# Reading a nanobody interface on a cupin protein

The target is a cupin domain-containing protein from Candidatus Hydrogenedentes. Its binding site spans strands and neighbouring loops, and the binder is a nanobody (VHH) of 124 residues.

Target sequence: MDSRPYLKVNAETQDKERSICGFRQRLLKKEDGAPTSVTRLRTDNAQAHWHRHTHEYYYVLSGEGAIIIDGEEVPVKAGDCVWIRPGHLHQAVGNFEALIMGTPPFDYDDVIMEPPGA

Starting binder: QVQLVESGGGMVQPGGSLRLSCAASGFTFSKYWMAWVRRAPGKGPEWVSTILNITNITYYADSVKGRFTISRDNAKNTLYLQMNSLKPEDTALYYCARVGRGWLSLSLEALDYWGQGTQVTVSS

Numbering runs sequentially along each chain, without an antibody scheme. At the start, the binder's CDR1 loop meets target I68 and E73. CDR2 lies along target E73 and reaches G65, P75 and V93, while CDR3 touches target A48, G71, L89, Q91, V93 and P115.

All structures and effects on binding here are computational predictions, not measurements. Each round edits the running best, initially the starting binder, and is compared with it.

## Round 1: W33F

Could W33F boost the binder's predicted affinity for the target?

Prediction: Yes, it likely boosts binding, and the edit is carried forward.

In CDR1, W33 rests against target I68 and hydrogen-bonds to target E73. Phenylalanine keeps the I68 contact but lacks the indole NH needed for the bond, while binder L52 gains contact with target V93. That bond appears dispensable, and the smaller ring may let neighbouring residues settle better.

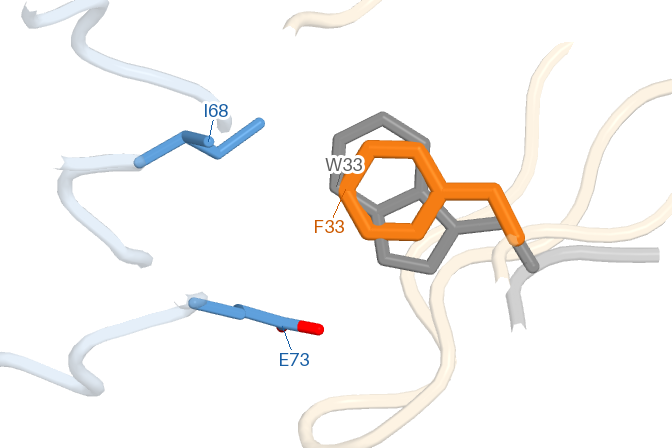
W33F beside target I68 and E73, with the old side chain gray, the new one orange and target residues blue. Only one of the repeated predictions is pictured each time, with dashes for its possible hydrogen bonds; the text goes by what most predictions agree on, which may be fewer bonds.

## Round 2: W103L

What is the expected binding outcome of W103L?

Prediction: Probably greatly diminished binding, so W103 stays.

This CDR3 tryptophan lies against target A48, L89 and P115. With leucine, the binder cannot be placed confidently. Leucine is also hydrophobic, which suggests that this nonpolar patch needs the breadth of the indole ring.

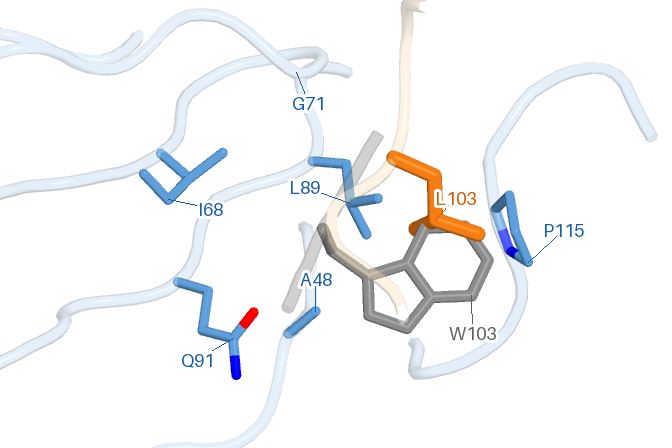
W103L with target residues including A48, L89 and P115.

## Round 3: G102N

Is G102N expected to improve, impair or maintain binding?

Prediction: It likely impairs binding severely, and is dropped.

G102 in CDR3 forms a backbone-to-backbone hydrogen bond with target G71. The asparagine variant has no reliable modelled arrangement, so its contacts offer no explanation. One possibility is that a polar amide sheds water here without finding a partner.

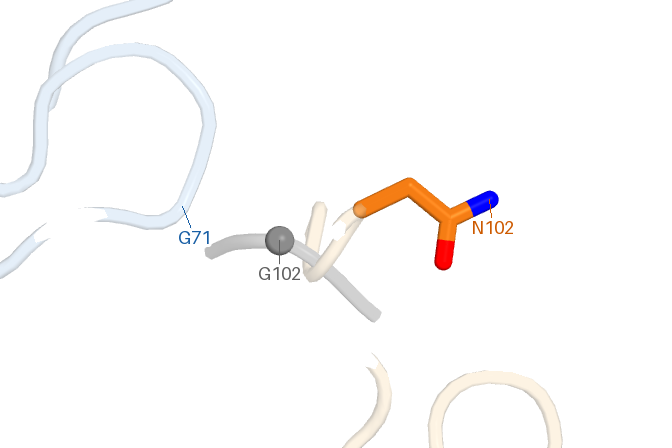
G102N beside target G71.

## Round 4: V99N/G102L/S105D

Should V99N/G102L/S105D be considered a downgrade from the running best?

Prediction: No, it is a predicted upgrade, and all three edits are carried forward.

Binder L102 preserves the backbone bond to target G71 and adds packing against target D70 and G71, which glycine has no side chain to supply. CDR3 positions 99 and 105 make no consistent target contact before or after. The added packing is a plausible cause, but no edit is tested alone.

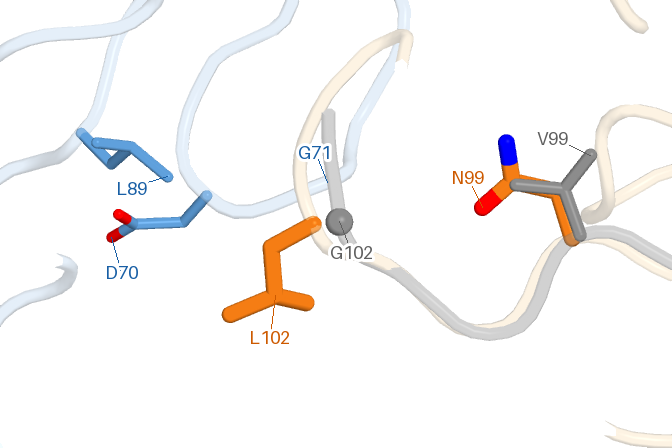
G102L and V99N with target D70, G71 and L89.

## Round 5: L52M/I54N

Should the L52M/I54N variant be expected to bind worse than the running best?

Prediction: Yes, it likely binds far worse, and neither edit is kept.

In CDR2, M52 retains leucine's contacts with target E73 and V93 and also reaches I68. Binder N54 adds a hydrogen bond to the target E73 backbone but gives up isoleucine's packing on target P75. Binder I57 also loses target V93, and binder W103 loses target L89. The new contacts may not repay uncovering P75, though either edit could be responsible.

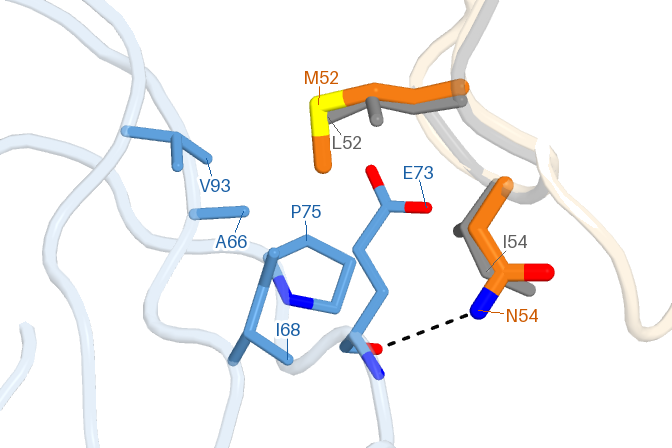
L52M/I54N with target A66, I68, E73, P75 and V93.

## Round 6: T55N/Y59T

Where does T55N/Y59T stand relative to the running best in predicted binding?

Prediction: Far behind, so the running best is unchanged.

T55 in CDR2 hydrogen-bonds to target E73 through both backbone and side chain, and nestles against E73 and P75. Asparagine keeps only the backbone bond and the P75 contact. Binder Y59 merely grazes target V93 and G94, and threonine makes no lasting contact, while binder I57 shifts from target V93 to A66. Losing the T55 hydroxyl may be the larger cost, although it is not isolated.

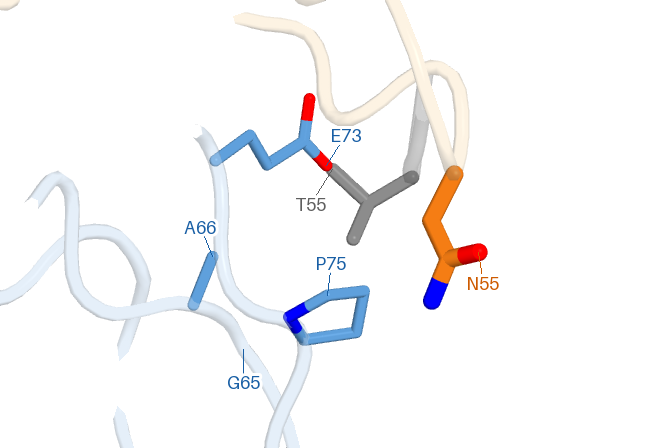
T55N with target G65, A66, E73 and P75.

## Round 7: N53D/T55R

Could N53D/T55R strengthen modelled binding?

Prediction: No, it likely reduces binding sharply, and is set aside.

Binder N53 and T55 both hydrogen-bond to target E73, and the variant yields no trustworthy complex. Aspartate may repel that glutamate, and arginine, despite its complementary charge, may be too long for threonine's place.

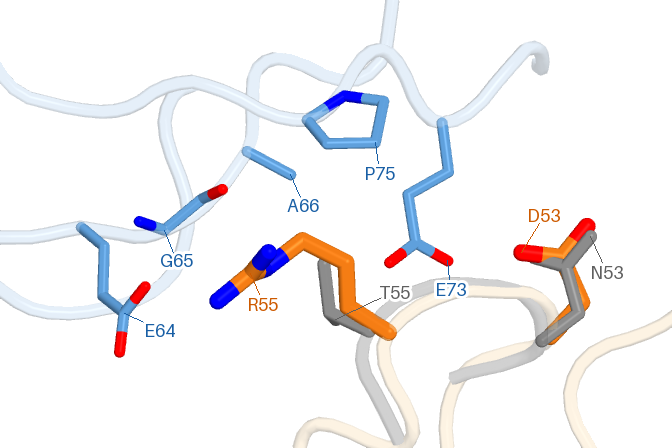
N53D/T55R with target E64, G65, A66, E73 and P75.

## Round 8: I54Q/I57L/L104V

What binding outcome is expected from I54Q/I57L/L104V?

Prediction: Probably diminished binding, so none of these edits is kept.

Binder Q54 holds on to target E73 but loses P75, and binder L57 keeps target V93 but loses G65. In CDR3, V104 preserves leucine's backbone bond to target Q91 and its packing on V93. Binder L52 also leaves target V93. Thinner packing along CDR2 could explain the decline, though the edits cannot be separated.

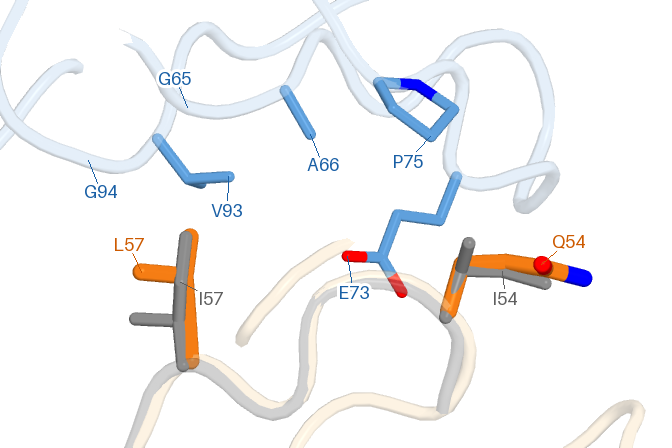
I54Q and I57L with target residues including G65, E73, P75 and V93.

## Round 9: L52F/W103Y

Is L52F/W103Y likely to improve, impair or maintain binding?

Prediction: It likely impairs binding greatly, and the running best stands.

Binder F52 adds target I68 to its E73 and V93 contacts. Binder Y103 still covers target A48 and L89 but no longer reaches P115, and binder I57 loses target V93. As in round 2, a side chain smaller than tryptophan may fail to span the patch, though added bulk at binder position 52 could also contribute.

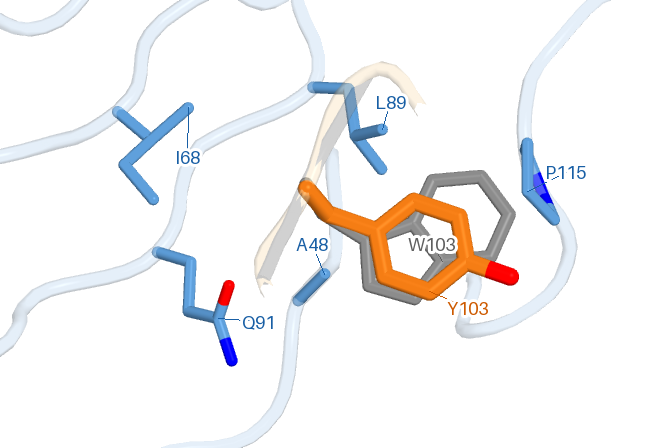
W103Y with target A48, I68, L89, Q91 and P115.

## Round 10: F33W/I54M/L102V

Would F33W/I54M/L102V count as a downgrade from the running best?

Prediction: Yes, a large predicted downgrade, and it is not carried forward.

Binder W33 regains its hydrogen bond to target E73, reversing the favorable edit of round 1. Binder M54 loses target P75, and the shorter V102 keeps its bond and packing with target G71 but loses D70. Each edit may contribute, and the restored bond does not rescue the combination.

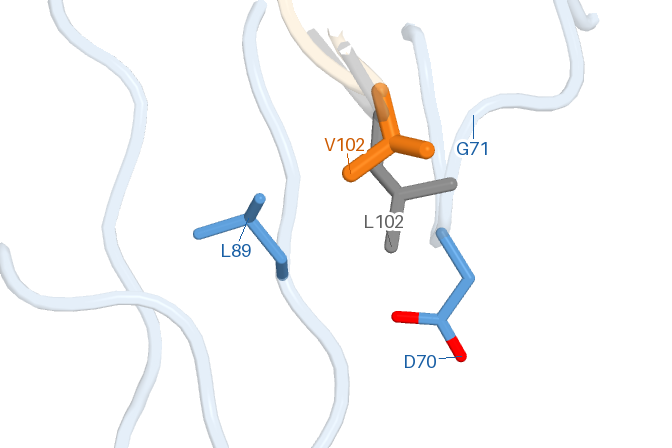
L102V with target D70, G71 and L89.

## Round 11: I54P

Is the I54P variant expected to bind worse than the running best?

Prediction: Yes, likely much worse, so proline is rejected.

Binder P54 still touches target E73 and P75, but the backbone hydrogen bond to E73 disappears, consistent with proline having no amide hydrogen to donate. Binder F33 gains contact with target E73, while binder L52 and I57 both leave target V93. The result suggests that packing alone is insufficient here, and proline's rigid ring may also strain CDR2.

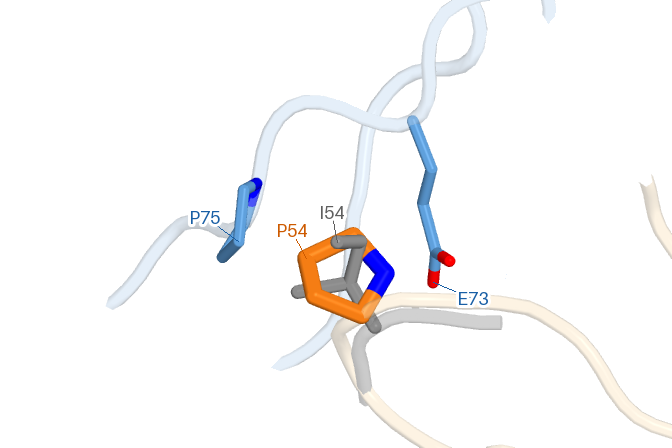
I54P beside target E73 and P75.

## Round 12: F33W/N53A/L104G

Where does F33W/N53A/L104G fall against the running best in computed binding?

Prediction: A long way behind, and the edits are discarded.

In the running best, F33 touches target I68, N53 bonds through its backbone to target E73, and L104 engages target Q91 and V93. The variant's placement is too uncertain to read contacts from. Glycine removes the side chain covering V93 and may loosen CDR3, but the other edits could share the blame.

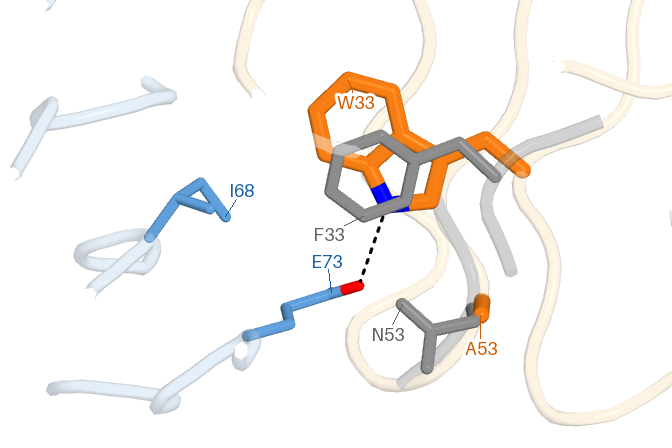
F33W and N53A with target I68 and E73.

## Round 13: I54H/Y59D

Could I54H/Y59D raise the binder's predicted affinity?

Prediction: No, it likely lowers it substantially, leaving the running best in place.

Binder H54 maintains the backbone bond and packing with target E73 but loses P75. Binder D59 lacks tyrosine's faint contact with target V93 and G94. A flat, polar imidazole may suit P75 less than a branched hydrocarbon does, though the new charge at binder position 59 may matter too.

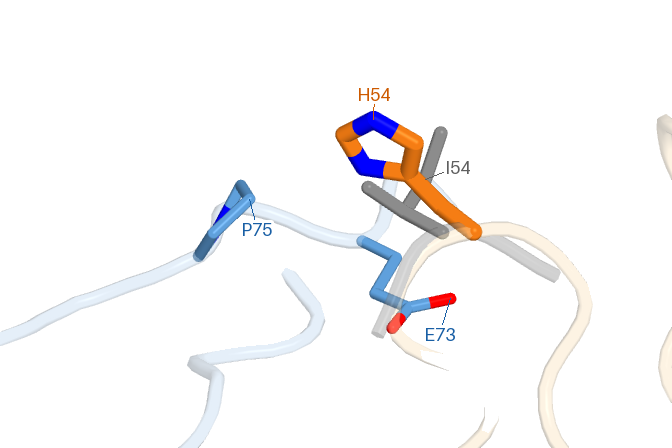
I54H beside target E73 and P75.

## Round 14: I57L/L104Y

What is the expected effect of I57L/L104Y on binding?

Prediction: Probably much weaker binding, so both edits are dropped.

Binder I57 and L104 both lean on target V93, and after the edits no dependable binding arrangement emerges. I57L also appears in round 8, where the complex holds and the decline is milder. This hints that tyrosine is too bulky at binder position 104, without proving it.

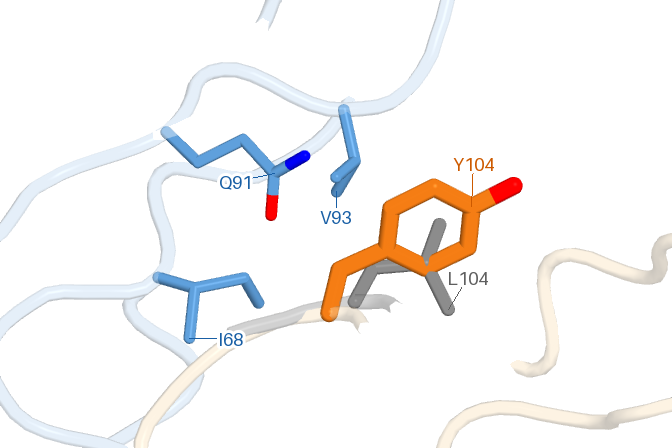
L104Y with target I68, Q91 and V93.

## Round 15: N53R/I54R

Is N53R/I54R predicted to improve, impair or maintain binding?

Prediction: It likely impairs binding heavily, and is not kept.

Binder R53 gains a salt bridge with target E73 and a hydrogen bond to the target G71 backbone, and binder Y59 bonds to the target G94 backbone. However, binder R54 loses its packing on target E73 and P75, while binder L102 loses both target D70 and its backbone bond to G71. The long arginines appear to win polar contacts at the expense of the existing fit.

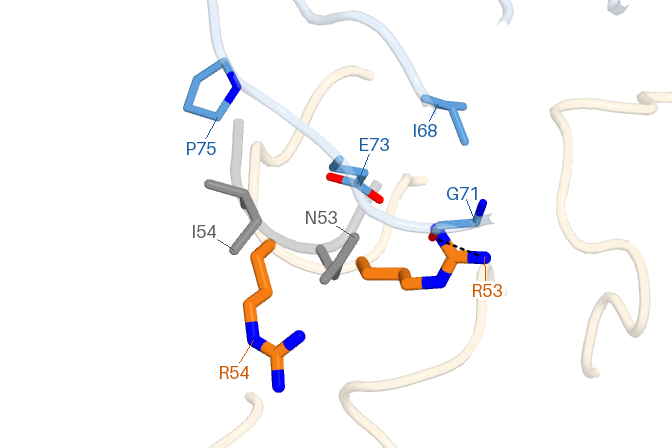
N53R/I54R with target I68, G71, E73 and P75.

## Round 16: I54V/L108P

Should I54V/L108P be regarded as a downgrade from the running best?

Prediction: No, it is a predicted upgrade, and both edits are kept.

Binder V54 preserves isoleucine's backbone bond to target E73 and its packing on E73 and P75. CDR3 position 108 has no persistent target contact as either residue. Binder L52 and I57 lose target V93, so those contacts seem dispensable. The contacts do not explain the gain: valine may fit more neatly, or proline may steady CDR3.

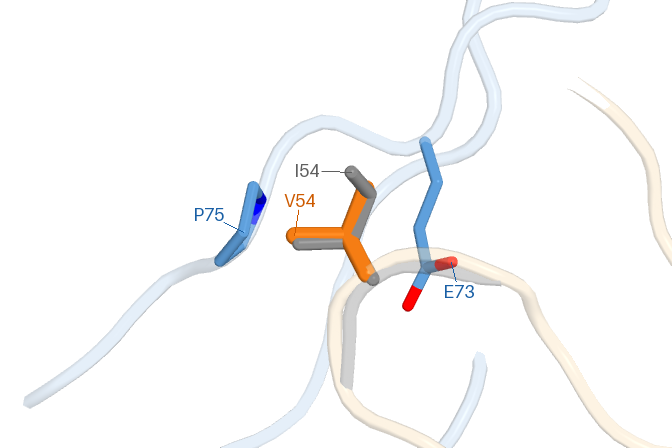
I54V beside target E73 and P75.

## The overall best design

The round 16 variant is the overall best, carrying W33F/I54V/V99N/G102L/S105D/L108P. Its interface is modelled with confidence, and its predicted binding is far better than that of the start.

Final binder: QVQLVESGGGMVQPGGSLRLSCAASGFTFSKYFMAWVRRAPGKGPEWVSTILNVTNITYYADSVKGRFTISRDNAKNTLYLQMNSLKPEDTALYYCARNGRLWLDLSPEALDYWGQGTQVTVSS

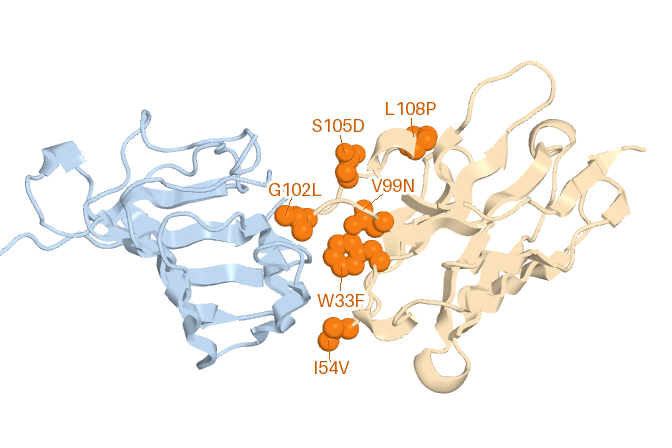
The whole final complex, with the target pale blue, the binder pale orange and side chains that differ from the start as orange spheres.

## What this target wants from a binder

The predictions favor a CDR2 whose backbone at positions 53 to 55 hydrogen-bonds to target E73. Binder position 54 does best with a beta-branched hydrophobic residue, valine or isoleucine, that also covers target P75. Threonine at 55 adds a hydroxyl bond to E73, and binder L52, N53 and I57 complete the loop.

Nonpolar packing surrounds this anchor. The favored binder residues are phenylalanine at 33 against target I68, leucine at 102 against target D70 and G71, tryptophan at 103 across target A48, L89 and P115, and leucine at 104 on target V93. Those leucines also make backbone bonds to target G71 and Q91, respectively.

Single edits argue against proline at binder position 54, asparagine at 102 and leucine at 103. Combined edits argue, less directly, against long or polar side chains at 54, charges in CDR2, larger residues at 52, and glycine or tyrosine at 104. In these predictions, an extra hydrogen bond or salt bridge does not pay when existing packing is lost along with it.